Minibinder mutations against an SprT-like domain-containing protein

The starting binder covered an exposed, largely hydrophobic strand of its target, an SprT-like domain-containing protein from Gammaproteobacteria, along with neighboring helices and loops. All structures and binding effects described here were computed, not measured.

Target sequence: MDSTDAIAALMSWAVMLSHYPSPTHLPVIEYAPHRFFVEHACGGKKCGAIGWYDNQGTIYIDERLKSQDTVSTRGLIVHEMVHYLQDLSGKFDPTGCRDSRLREQEAYAIQREFIARAAGQAAFLTVMFRDC

Starting binder, 93 residues: FNGAISSNSEKGLQILSESEGDFAVTIHAPNKELAELFADLESKEDATYREILRFLREVIEILEESDEDYSEMIEELEEAIEYLEENYGDLDQ

The binder's second strand paired with the target strand around Phe124 to Met128, while its helices packed against that strand's side chains. Below, mutated positions belong to the binder, and the residues they touched belong to the target.

1. Asn2→Glu changed a loop residue that only grazed the target near His79, Glu80 and Glu104. It was predicted to improve binding greatly, and the candidate became the current lead. Glu2 lay against His34, formed a salt bridge with Arg64 and hydrogen-bonded to both through its backbone. The negative charge probably favored this basic site over the earlier acidic surroundings.

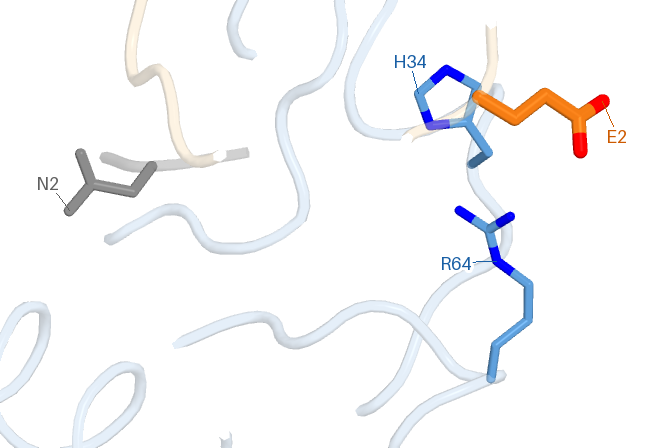
Asn2→Glu near His34 and Arg64, with the old side chain gray, the new one orange and target residues blue. Each close-up shows one of several predicted models, with close polar atoms joined by dashes; the description keeps to bonds found in a majority of the models.

2. Ser17→Ala removed the hydroxyl from a loop residue that brushed Ala49. The candidate was far inferior by the score. The pose shifted, and binder Ile5 lost its packing against target Arg64 and Leu65. Ala17 merely skimmed Ile50, so its own contacts did not explain the drop.

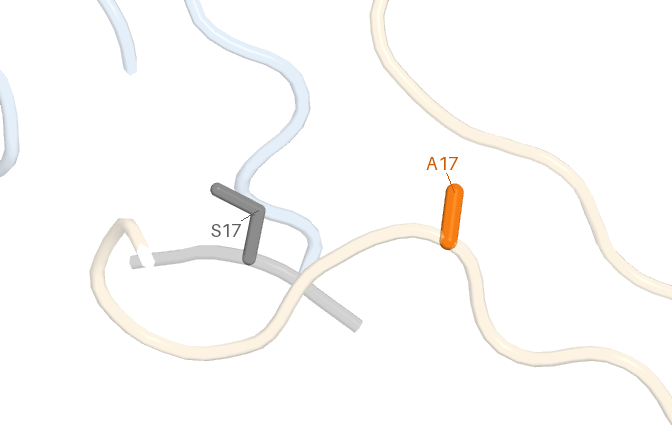
Ser17→Ala, with no target residue near enough to draw.

3. Glu45→Asn neutralized a loop residue that formed a salt bridge with Arg112. This was predicted to impair binding severely. Asn45 found no stable partner, and binder Phe38 lost contact with target Ala123. The shorter, uncharged side chain may have anchored the loop less well.

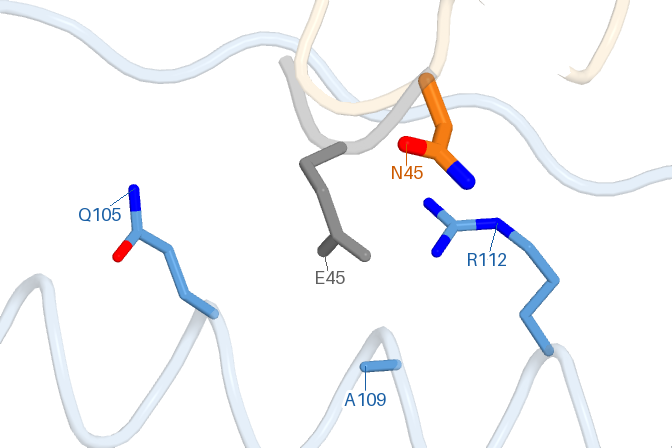
Glu45→Asn near target Gln105, Ala109 and Arg112.

4. Tyr88→Phe altered a third-helix residue resting on Met128 and Arg130. Predicted binding was essentially unchanged, and the current lead was retained. Phe88 kept both contacts, suggesting that the hydroxyl contributed little.

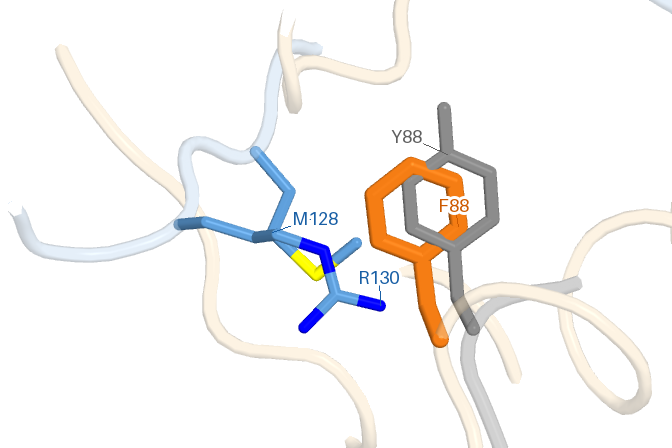
Tyr88→Phe beside target Met128 and Arg130.

5. Glu20→Tyr, Glu45→Asp, Ile52→Trp and Leu91→Trp came together. In the loops, Glu20 had grazed Arg130 and Glu45 had paired with Arg112; the helical Ile52 and Leu91 both lay on Met128. By the score, the candidate was much inferior. No reliable pose emerged. The tryptophans may have crowded Met128, although no mutation could be blamed individually.

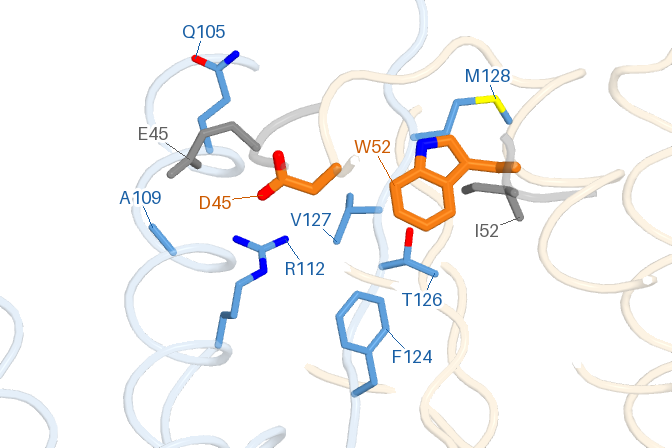
Ile52→Trp and Glu45→Asp, with target Arg112, Val127 and Met128.

6. The next candidate combined Phe1→His, Ile27→Val, Ala35→Gly and Lys44→Glu. Phe1 had rested on Gly48, Ile27 had paired backbones with Phe124, Ala35 had brushed Gln121, and the Lys44 backbone had bonded to Arg112. The set was predicted to impair binding sharply. Val27 preserved the pairing, but the pose shifted and the other three hardly reached the target. Lost aromatic packing or a glycine-loosened first helix could have contributed.

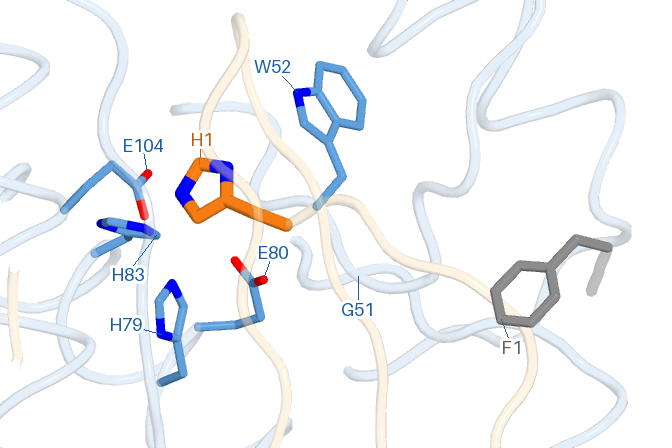
Phe1→His, with target Trp52, His79, Glu80 and His83.

7. Glu10→Leu and Ile15→Phe, at positions skimming Thr70 and Ile50 respectively, accompanied Ala47→Lys and Ile52→Lys. Ala47 had paired backbones with Val127, and Ile52 had packed against Val127 and Met128. This candidate was far inferior by the score. The binder docked differently, and among the new residues only Lys52 held steady contacts, along Val127 to Phe129. Two added charges may have suited this hydrophobic strand poorly.

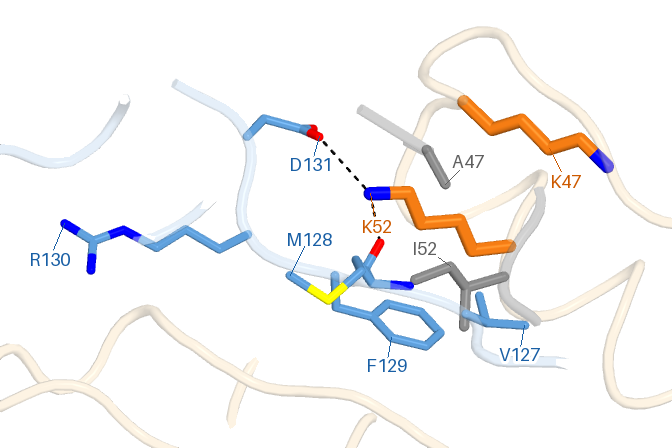
Ile52→Lys and Ala47→Lys, with target Val127, Met128 and Phe129.

8. Phe38→Val shrank a first-helix residue that covered Ala123 and Phe124. That alone was predicted to impair binding heavily, leaving no dependable pose. Valine was probably too short to replace the ring's packing, and its branched shape also suits helices less well.

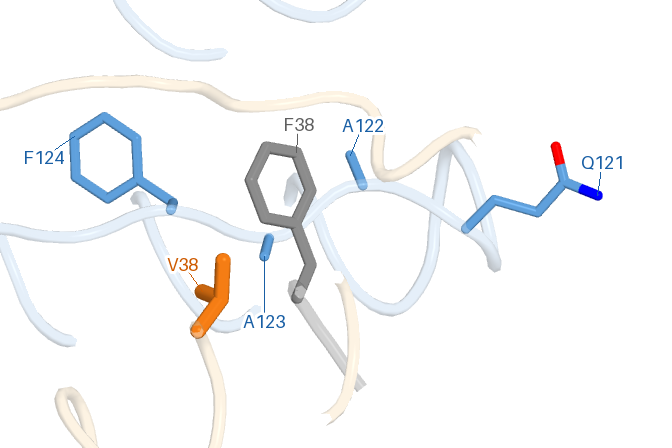
Phe38→Val near target Ala123 and Phe124.

9. Three strand mutations, Gln14→Phe, Leu16→Ser and His28→Phe, were joined by Asp46→Glu in a loop. Gln14 had touched Ile50, Ser72 and Thr73; Leu16 had touched Leu76, His79 and Tyr108; His28 had touched Val71, Ser72 and Ala123; and Asp46 had formed a salt bridge with Arg101. The combination was predicted to improve binding and became the current lead. Phe14 packed against Ile50, Leu65 and Ser72, and Phe28 against Val71, Ile115, Gln121 and Ala123. Ser16 touched Ile50, while Glu46 hydrogen-bonded to Gln105. Better filling of two hydrophobic patches was a plausible reason, but the individual contributions were unresolved.

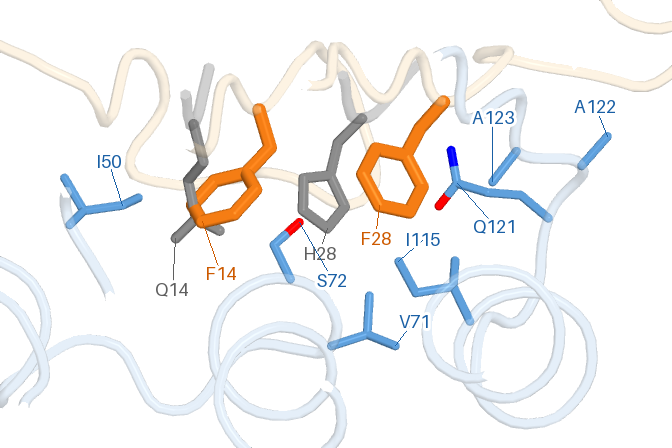
His28→Phe and Gln14→Phe, with target Ile50, Val71, Ser72 and Ile115.

10. Ala24→Val enlarged a second-strand residue facing Tyr108 and Val127. The result was inferior by the score. Val24 added a contact with Leu125, but binder Glu20 now sat near the like-charged target Glu104. The extra bulk may have disturbed a snug fit.

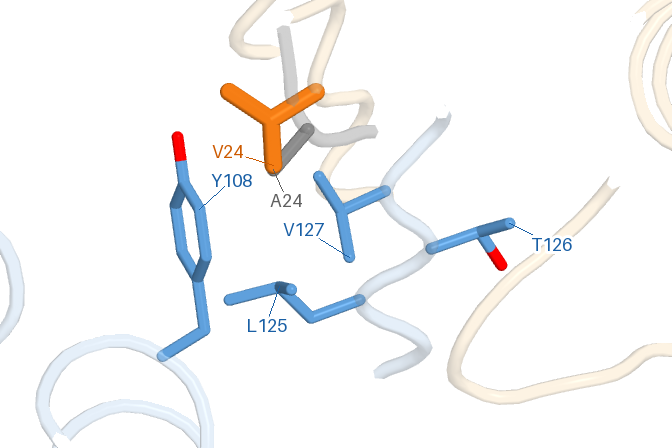
Ala24→Val among target Tyr108, Leu125 and Val127.

11. Ala47→Met lengthened a loop residue whose backbone paired with Val127. Superior by the score, this candidate became the current lead. Met47 kept the pairing and reached Phe124 and Thr126, probably burying more of the target strand with its flexible, nonpolar side chain. The gain came even though binder Glu45 lost its salt bridge with target Arg112, so that bridge was apparently not indispensable.

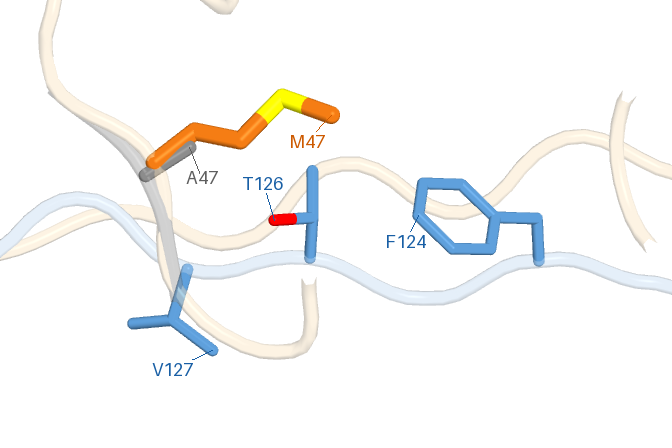
Ala47→Met beside target Phe124, Thr126 and Val127.

12. Glu46→Ala truncated a loop residue that, in the current lead, formed a salt bridge with Arg101, hydrogen-bonded to Gln105 and leaned on Phe129. The mutation was predicted to impair binding. Only the Phe129 contact survived, suggesting that the carboxylate's polar interactions mattered.

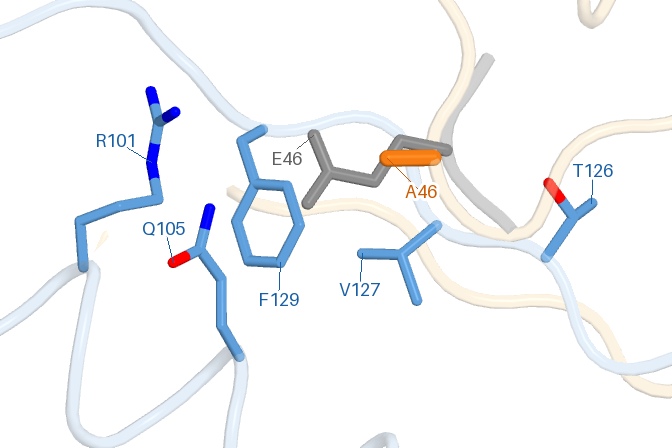
Glu46→Ala near target Arg101, Gln105 and Phe129.

13. Ser9→Glu, Val25→Ile, Leu41→Ile and Tyr49→Arg were tried together. Ser9, in a loop, had hydrogen-bonded to Thr70 and Ser72. Val25 had paired backbones with Thr126, Leu41 had rested on Phe124, and Tyr49 had brushed Met128. By the score, the candidate was inferior. Both isoleucines kept the earlier contacts and Arg49 packed against Met128, but Glu9 lost both hydrogen bonds, one possible source of the decline.

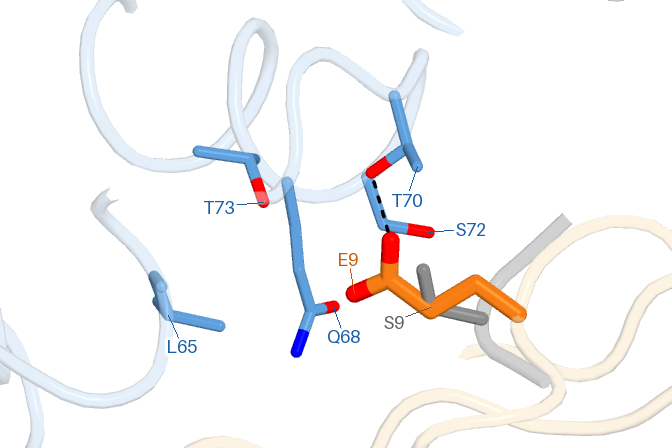
Ser9→Glu near target Thr70, Ser72 and Thr73.

14. Glu2→Tyr, Glu18→His, Gly21→Tyr and Phe28→Asp changed three loop positions and one strand position. Glu2 had bonded to Arg64 through its backbone, Glu18 had bonded to His79 and His83, Gly21 had paired backbones with Arg130, and Phe28 had filled the patch around Val71 and Ile115. Together they were predicted to impair binding greatly. The pose shifted, with His18 bonding to His79 and Glu80, and Tyr21 reaching Cys97. Tyr2 left Arg64, and Asp28 traded its packing for a hydrogen bond to Ser72; those losses probably outweighed the additions.

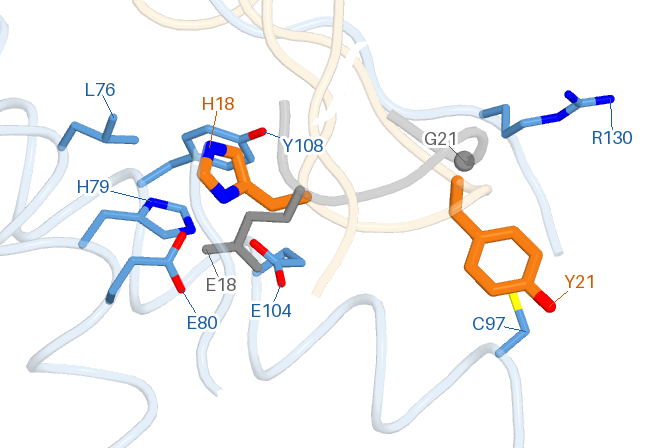
Glu18→His and Gly21→Tyr, with target His79, Glu80, Cys97 and Arg130.

15. Another candidate carried Gly3→Asn, Asp22→Glu, Ile27→Pro and Tyr88→Leu. Gly3 had skimmed Gly48 and Arg64, Asp22 had touched Tyr108 and Phe129, Ile27 had paired backbones with Phe124, and Tyr88 had lain on Met128. It was far inferior by the score and gave no trustworthy pose. Proline lacks a backbone amide hydrogen and could have broken the strand pairing, though its effect was not isolated.

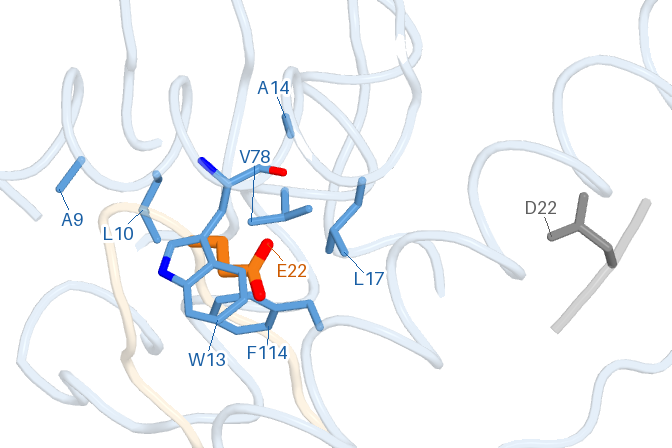
Asp22→Glu, with target Leu10, Trp13 and Leu17 among the residues drawn.

16. Phe28→Glu replaced the second-strand ring that packed against Val71, Ile115, Ala119, Gln121 and Ala123. This was predicted to impair binding substantially. Glu28 hydrogen-bonded to Ser72 but kept only the packing with Val71 and Ala123. As with Asp28, a carboxylate seemed a poor match for this mostly nonpolar patch.

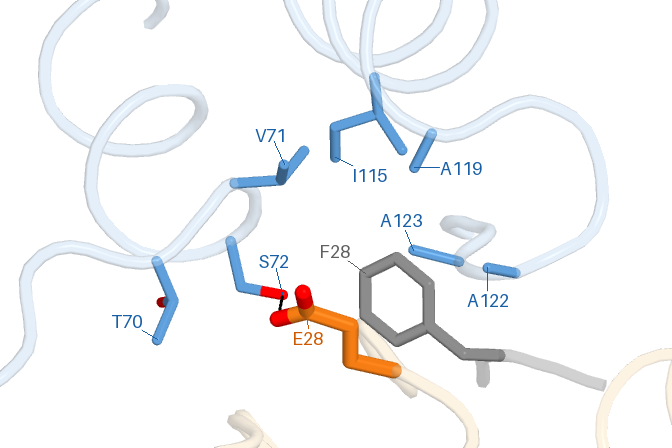
Phe28→Glu among target Val71, Ser72, Ile115 and Ala123.

17. Ile5→Val and Phe14→Glu, at positions that both packed against Ile50 and Leu65, came with Phe23→Tyr and Glu46→Asp. Phe23 had paired with and rested on Met128, and Glu46 had bonded to Arg101 and Gln105. The candidate was inferior by the score. Tyr23 kept the backbone pairing, but Val5 made only glancing contact, Glu14 just bonded to Ser72, and Asp46 touched only Phe129. Reduced hydrophobic cover and lost polar contacts may both have counted.

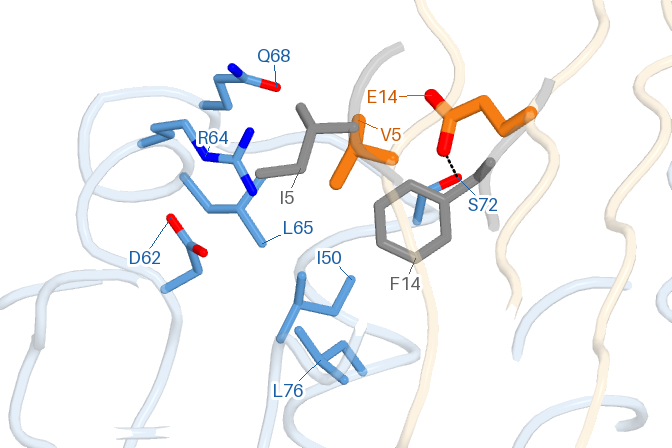
Ile5→Val and Phe14→Glu, with target Ile50, Leu65 and Leu76.

The best design overall was candidate 11, carrying Asn2→Glu, Gln14→Phe, Leu16→Ser, His28→Phe, Asp46→Glu and Ala47→Met. It was far superior to the start by the score, with a confidently modelled interface.

Final binder: FEGAISSNSEKGLFISSESEGDFAVTIFAPNKELAELFADLESKEEMTYREILRFLREVIEILEESDEDYSEMIEELEEAIEYLEENYGDLDQ

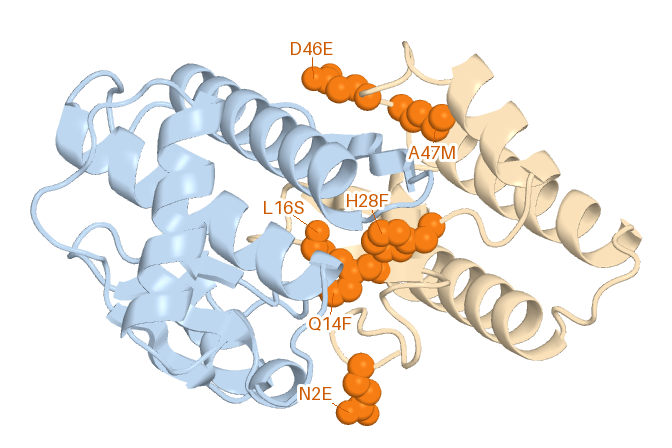
The final complex, with the target pale blue, the binder pale orange and side chains changed from the start as orange spheres.

For this target, the predictions favored backbone pairing of binder residues 21 to 29 along target Ala122 to Arg130, covered by hydrophobic side chains. Single mutations supported Phe38 and Met47 over target Phe124, and Phe28 against target Val71 and Ile115. Phe14 and Ile5 beside target Ile50 and Leu65 were supported only by combined mutations. Glutamate was preferred at binder positions 2, 45 and 46, facing target Arg64, Arg112 and Arg101 respectively. Binder position 24 favored a small alanine, position 17 favored serine over alanine, and position 88 accepted tyrosine or phenylalanine. The predictions argued against acids at position 28, shrinking Phe38 and stripping the loop carboxylates at 45 and 46. Less certainly, they disfavored proline in the paired strand and tryptophan or lysine at position 52, beside target Met128.